The target is 5'-methylthioadenosine/S-adenosylhomocysteine nucleosidase (MtnN): MKKEIKKNYRIGIIAALQQEVQILFNKLKNYKINKISNITFYIGNIHNIHVVLAKSGVGKVFSGITCALLLQKYKVKFIINIGSAGSLNKNLKPGSIIIPTNVCYHDVNLTAFGYSIGQIKNCPKTFLSNTLMLKLTEKYLFENKIKYQKKLMISGDIFIDTCEKKSLLKKRFPKAIAVDMEAAAIAHVCYQFNIPILIIKSISDSSDINAADNFKYFINLASKNSSLVTINVLQTLFKNTKNILFDNNNRC

The starting binder is a 122-residue nanobody: EVQLLESGGGEVQPGGSLRLSCAASGFTFSSYYISWYRQAPGKQREWVSTITSGGSTNYAESVKGRFTISRDNAKNTLYLQMSSLRAEDTAVYYCATHYDLSSGEYYYFDYWGQGTLVTVKP

The two are predicted to dock like this:
């Protein structure tokens, strides 16, 4: 009996919080809910595309475990990380769209051993988003006149809510435009398993003394924007799954 | 064409009050989160207050209890009632919208009006 590879094409979508997955969950058809530890998986279809939507919890460990389960248990072909981020750039108001080209940790320091700030041993300086997934997403955004930024985003297990923390990060990572608590860990897992990743974030705060209050009031808007971009590119990404996988393998 | 026009600035004494207005046109005002920002001379622009499309309000810590944001969707107008004004409130005040893809509008609103100057005398 021959296996049908096309029948096993699943796309993994991961975010930390219920607000960040809710809009995609509302679009999910014929779904099942599976809980493993504190992690929730919603397995179903969006626009007849097989999707495993995961609510991971906050931070590097929760998101790393969730990503590994998406890859090994659910055998997803690529990962889309969505949700909110804090801004490090004055040009990014809450609601702004970010599709990072690369991510790294901001709370890793192995410089005593000759590595760059943010670099894990035996890993690249930054983890890259898949080039074809970025191009297809940029095409959608451009055709719809939706402004966005791409550049470096940084991740760590610290919610950035003071001028001192923000200034330190801007000094250490002058190219970074945004900060979150999950993306670098998810990209790190994808790197280890050679899986394409796309990251779609929307700004919820400015990583300053007002960040927690801004997050509370803007999380629904940021979640809506990141989810709507994802929904609108999902079919195009799915149709290009083989090309996305091929492009990713030829880079390494 | 999206337009945001701020008004109501002026000079006041410490402890005084002002009411700023922002007249909006060219988009569905009621569907958007709208904010006040301010920029003091030589400083970077900073967030002051936001009102959501549903009417929920949020304030920067530096202005809580002194400033009140409100909106009149029938008049497409945003307001900022400022009281107990201090020297550090001296700035040009701007209104701005926040991008919302569900609104059906395709344009990113990275728009700042010319602002309205508030001067609190020493």

The site combines a helical face, bearing target Tyr217, Phe218, Lys224 and Asn225, with loops around target Lys93 and Lys147. The binder's CDR1, CDR2 and nearby framework meet the helical face, while CDR3 reaches both face and loops. Numbering is sequential along each chain and follows no antibody scheme. All structures here are predicted, and every judgement of binding is computed from them rather than measured.

The first mutant combines I34M in CDR1 with Y108L in CDR3. Binder Ile34 has no stable contact with the target, while Tyr108 rests against target Lys147. The result is a predicted loss. Neither new side chain engages the target, so losing the lysine contact is a plausible cause, though the two changes are not separated.

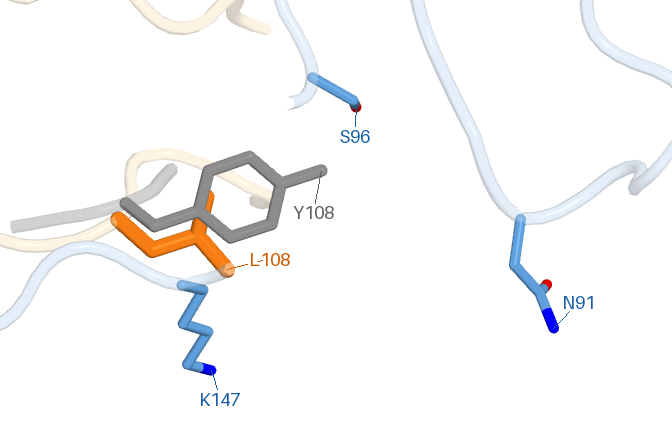
Y108L near target Asn91, Ser96 and Lys147, with the old side chain in gray, the new one in orange and target residues in blue. Throughout, dashed lines are the polar contacts of just the one model drawn; the discussion ignores those that don't recur across predictions.

T97R and Y108D replace the same tyrosine along with CDR3 Thr97, which has a backbone hydrogen bond to target Lys93. By the model, this mutant is less likely to bind than the start. Arg97 only grazes Lys93, and Asp108 finds no steady partner. The lost bond may be responsible, as may placing a long, positive side chain near a lysine.

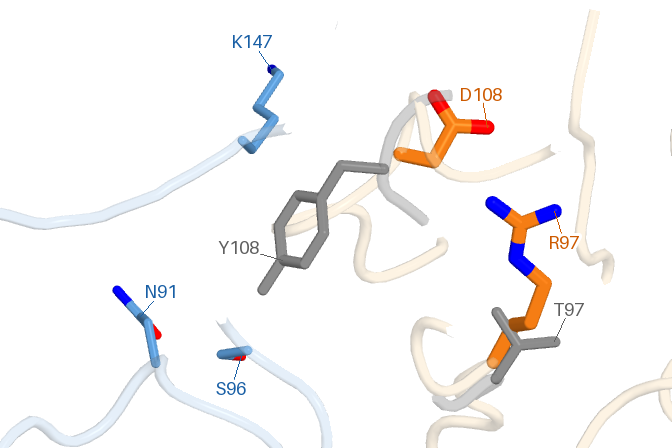
T97R and Y108D with target Asn91, Ser96 and Lys147.

The next mutant joins I34M and Y108D to T50V, at a CDR2 threonine lying against target Phe218. It gives a predicted gain and becomes the parent. Asp108 now forms a salt bridge with target Lys147, and Val50 keeps the Phe218 contact with a methyl in place of a hydroxyl. Both suit their partners chemically, but no single change can take the credit, and the previous mutant shows that Asp108 does not always form this bridge.

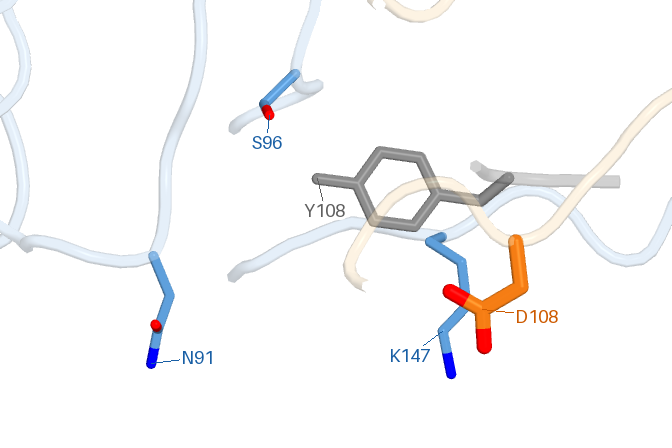
Y108D with target Asn91, Ser96 and Lys147.

T97A alone shortens the binder threonine that bonds to target Lys93. Predicted binding is about the same, so the parent stays. Ala97 loses the bond and hardly meets the lysine, which suggests that losing this bond was not enough to explain the result with arginine.

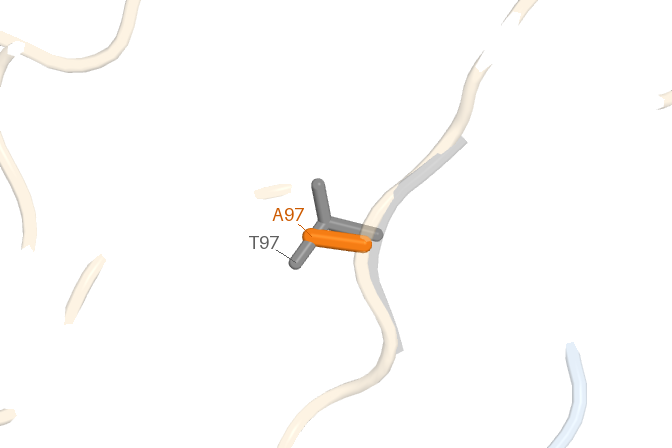
T97A, with no target residue near enough to draw.

S56T, Y106V and F109Y come together. In the parent, CDR2 Ser56 brushes target Tyr217, CDR3 Tyr106 lies on target Asn144 and Ile146, and CDR3 Phe109 has a backbone hydrogen bond to target Lys93. The model finds little difference, and the changes are set aside. Thr56 sits against Tyr217, Val106 shifts to target Lys145, and Tyr109 adds packing against target Lys147 and a hydrogen bond to its backbone. Losses elsewhere, including the bond from binder Ser102 to target Lys224, may offset these additions.

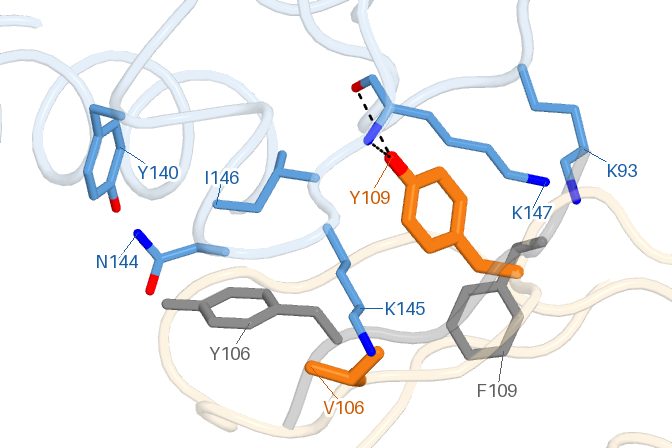
Y106V and F109Y with target Lys93, Tyr140, Asn144, Lys145, Ile146 and Lys147.

T97S removes a methyl from the binder threonine beside target Lys93. The prediction is level with the parent, which is retained. Ser97 preserves the backbone hydrogen bond, so the methyl appears dispensable.

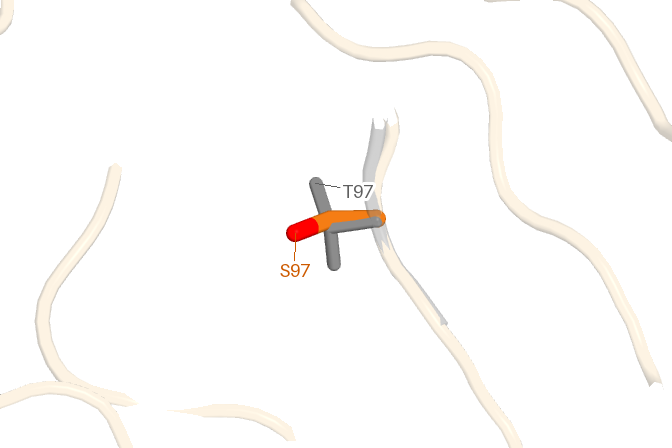
T97S, with no target residue in drawing range.

Y106V and F109Y return, now with S103T at a CDR3 serine that has no lasting target contact. The two aromatic residues being replaced again touch target Asn144, Ile146 and Lys93. This mutant is more likely to bind, by the model, and becomes the parent. Val106 meets target Lys145 and Tyr109 bonds to the backbone of target Lys147, plausibly through its added hydroxyl, while binder Tyr99 settles against target Ile97 and Ile146. However, all of this also happened alongside S56T, and Thr103 has no steady contact. Binder Asp100 does gain packing on target Lys224, but the contacts do not clearly explain the different outcomes.

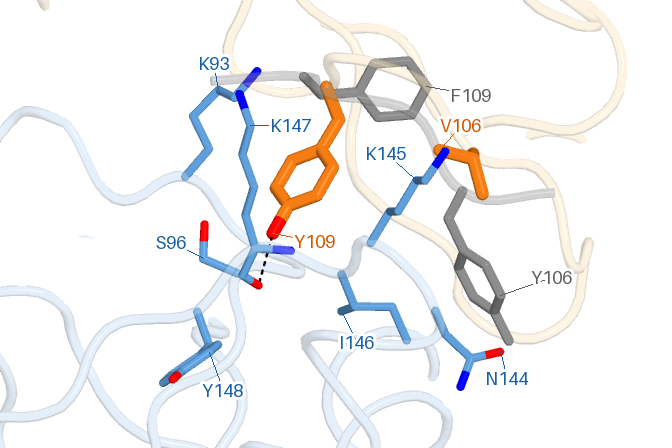
Y106V and F109Y with target Lys93, Ser96 and the stretch from Asn144 to Tyr148.

A96T changes an alanine at the base of CDR3 that only skims target Lys93. Predicted binding holds steady, and the change is not kept. Thr96 makes a hydrogen bond to the lysine, but binder Trp112 loses its contact with it, so one interaction may simply replace another.

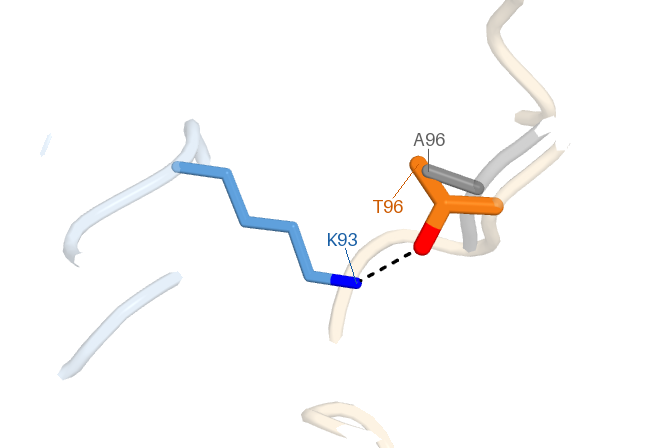
A96T beside target Lys93.

A96T is then paired with S56T. Binder Ser56 has no stable contact in this parent, and Ala96 has only its light touch on target Lys93. There is no clear predicted gain or loss. Thr56 reaches target Tyr217 and Thr96 bonds to Lys93, again as the Trp112 contact disappears. New contacts at the changed positions evidently need not improve the whole interface.

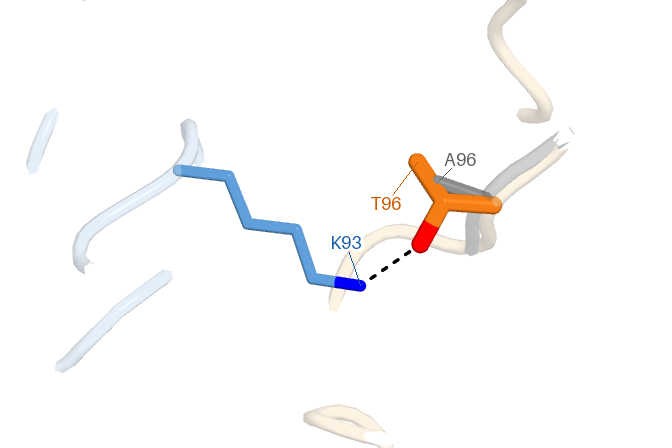
A96T and target Lys93 in the mutant that also carries S56T.

Another pairing puts A96T, next to target Lys93, with S53T, at a CDR2 serine that does not engage the target. By the model, it is about as likely to bind as the parent, which stays. Thr53 finds no partner, and the same exchange of contacts occurs at Lys93.

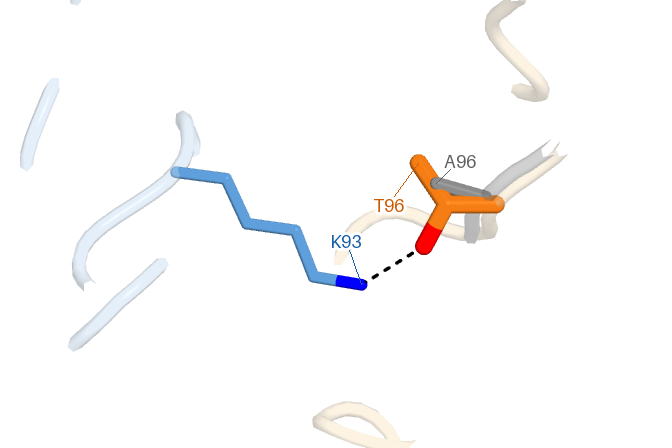
A96T and target Lys93 in the mutant that also carries S53T.

T52S trims a CDR2 threonine with no consistent target contact. It brings a slight predicted gain and is carried forward. Ser52 makes a backbone hydrogen bond with target Tyr217, and binder Tyr33 and Val50 now lie against that tyrosine too. Removing the methyl probably lets these residues fit around it more closely. Some CDR3 contacts lapse, including the bond from Tyr109 to target Lys147, which may limit the benefit.

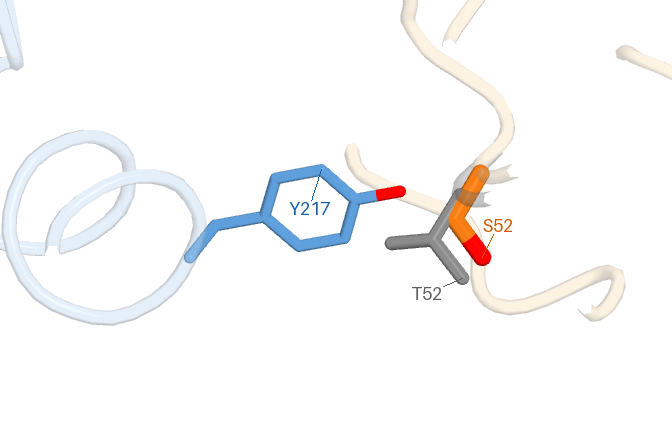
T52S beside target Tyr217.

T97A is next combined with the reversion T103S. Binder Thr97 has its backbone bond to target Lys93, while Thr103 has no regular partner. The outcome is a slight predicted loss. Ala97 keeps the bond this time, but packing is lost between binder Tyr99 and target Gly95, and between binder Leu101 and target Asn225. A small shift in CDR3 could be the cause, though it cannot be assigned to either change.

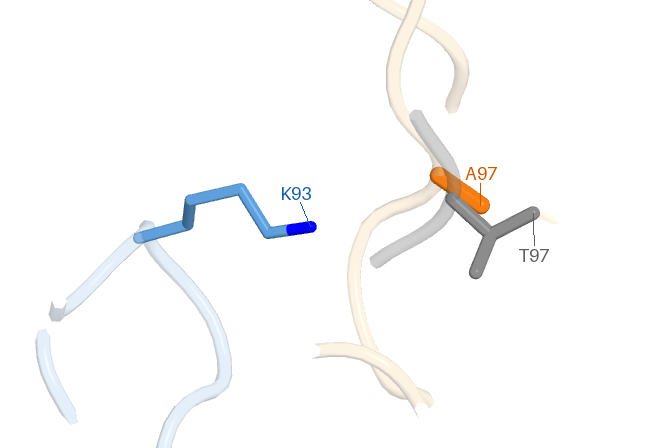
T97A beside target Lys93.

T97S, T103S and Y109M combine that reversion with changes at two binder residues that have backbone bonds to target Lys93. The model makes this mutant slightly less likely to bind, so the parent stands. Both bonds survive, and only the contact between framework Gln44 and target Lys90 disappears. Flexible methionine may support the loop less well than an aromatic ring, but the contacts offer little explanation.

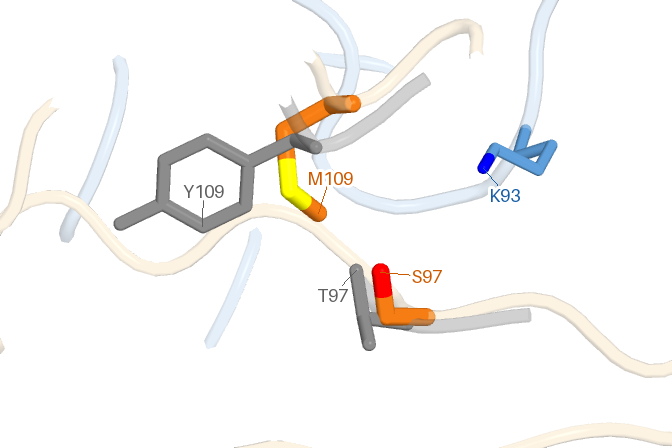
T97S and Y109M with target Lys93.

S53T, A96T and T97S are then made together. Binder Ser53 has no steady contact, Ala96 lightly touches target Lys93, and Thr97 bonds to it through the backbone. The combination is a predicted gain and becomes the parent. Thr96 and Ser97 both bond to Lys93, binder Tyr109 recovers its hydrogen bond and packing with target Lys147, and binder Leu101 regains target Val229. None of these changes helped in earlier mutants. The smaller Ser97 may accommodate the larger Thr96, but the parent now also has Ser52, so the source of the gain is uncertain.

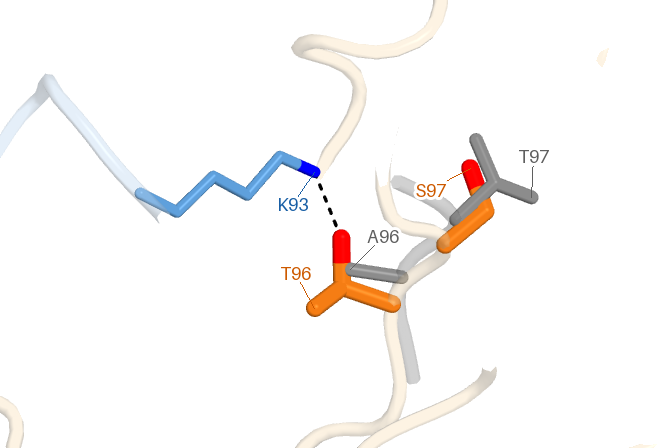
A96T and T97S with target Lys93.

T103S on its own reverts the CDR3 threonine, which still has no stable target contact. Predicted binding is essentially unchanged, and the parent keeps Thr103. Serine finds no partner either, which argues against position 103 alone explaining the earlier differences.

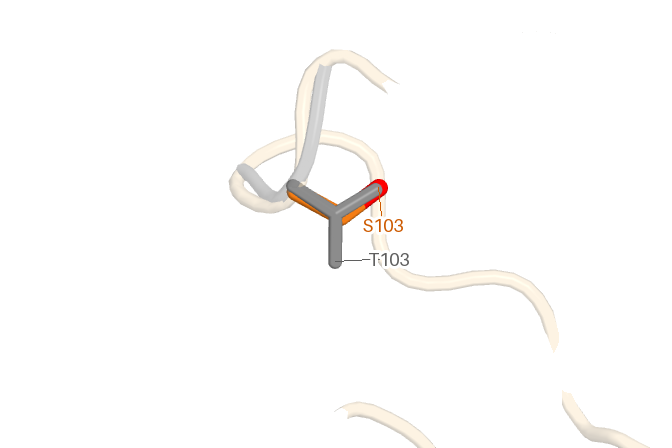
T103S, with no target residue close enough to show.

The best design carries I34M, T50V, T52S, S53T, A96T, T97S, S103T, Y106V, Y108D and F109Y. By the model, it is far more likely to bind than the start, and its interface is predicted with confidence.

Its sequence is: EVQLLESGGGEVQPGGSLRLSCAASGFTFSSYYMSWYRQAPGKQREWVSVISTGGSTNYAESVKGRFTISRDNAKNTLYLQMSSLRAEDTAVYYCTSHYDLSTGEVYDYDYWGQGTLVTVKP

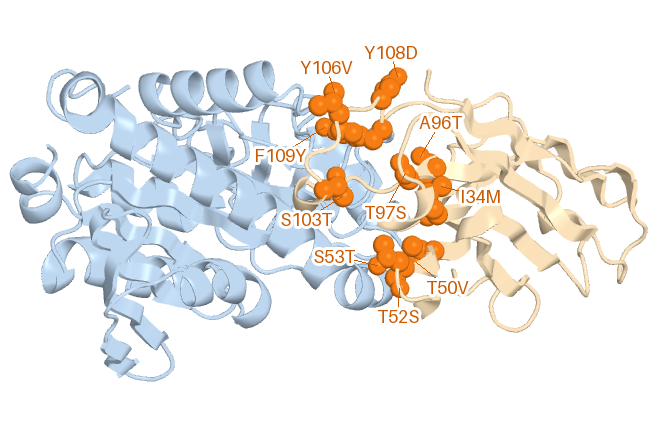
The final complex, with the target in pale blue, the binder in pale orange and side chains that differ from the start as orange spheres.

On the helical face, the predictions favor aromatic and nonpolar packing against target Tyr217 and Phe218, supplied by binder Tyr33 and Val50, with a small serine at 52. T52S is the only change to give a predicted gain by itself, and that gain is slight. In CDR3, His98 lies against target Pro94 and Phe218, Tyr99 and Leu101 cover a hydrophobic patch of target Ile97, Ile146, Leu228 and Val229, and Asp100 pairs with target Lys224. Framework Trp47 rests on target Asn210 and Asn214, and Lys64 pairs with target Asp213. These CDR3 and framework residues, like Tyr33, are never varied, so their importance is inferred from contacts alone.

At the target's loop lysines, the predictions favor polar partners. For Lys147, these are an acid at binder 108 and a tyrosine at 109, accompanied by Val106 against target Lys145. For Lys93, they are small hydroxyl-bearing residues at binder 96 and 97. These features appear in predicted gains only as combinations and are best kept together. Arginine at 97, leucine at 108 and, more weakly, methionine at 109 are worth avoiding, although each is seen only alongside other changes. Exchanging serine and threonine at binder 53, 56 or 103 shows no clear predicted effect of its own.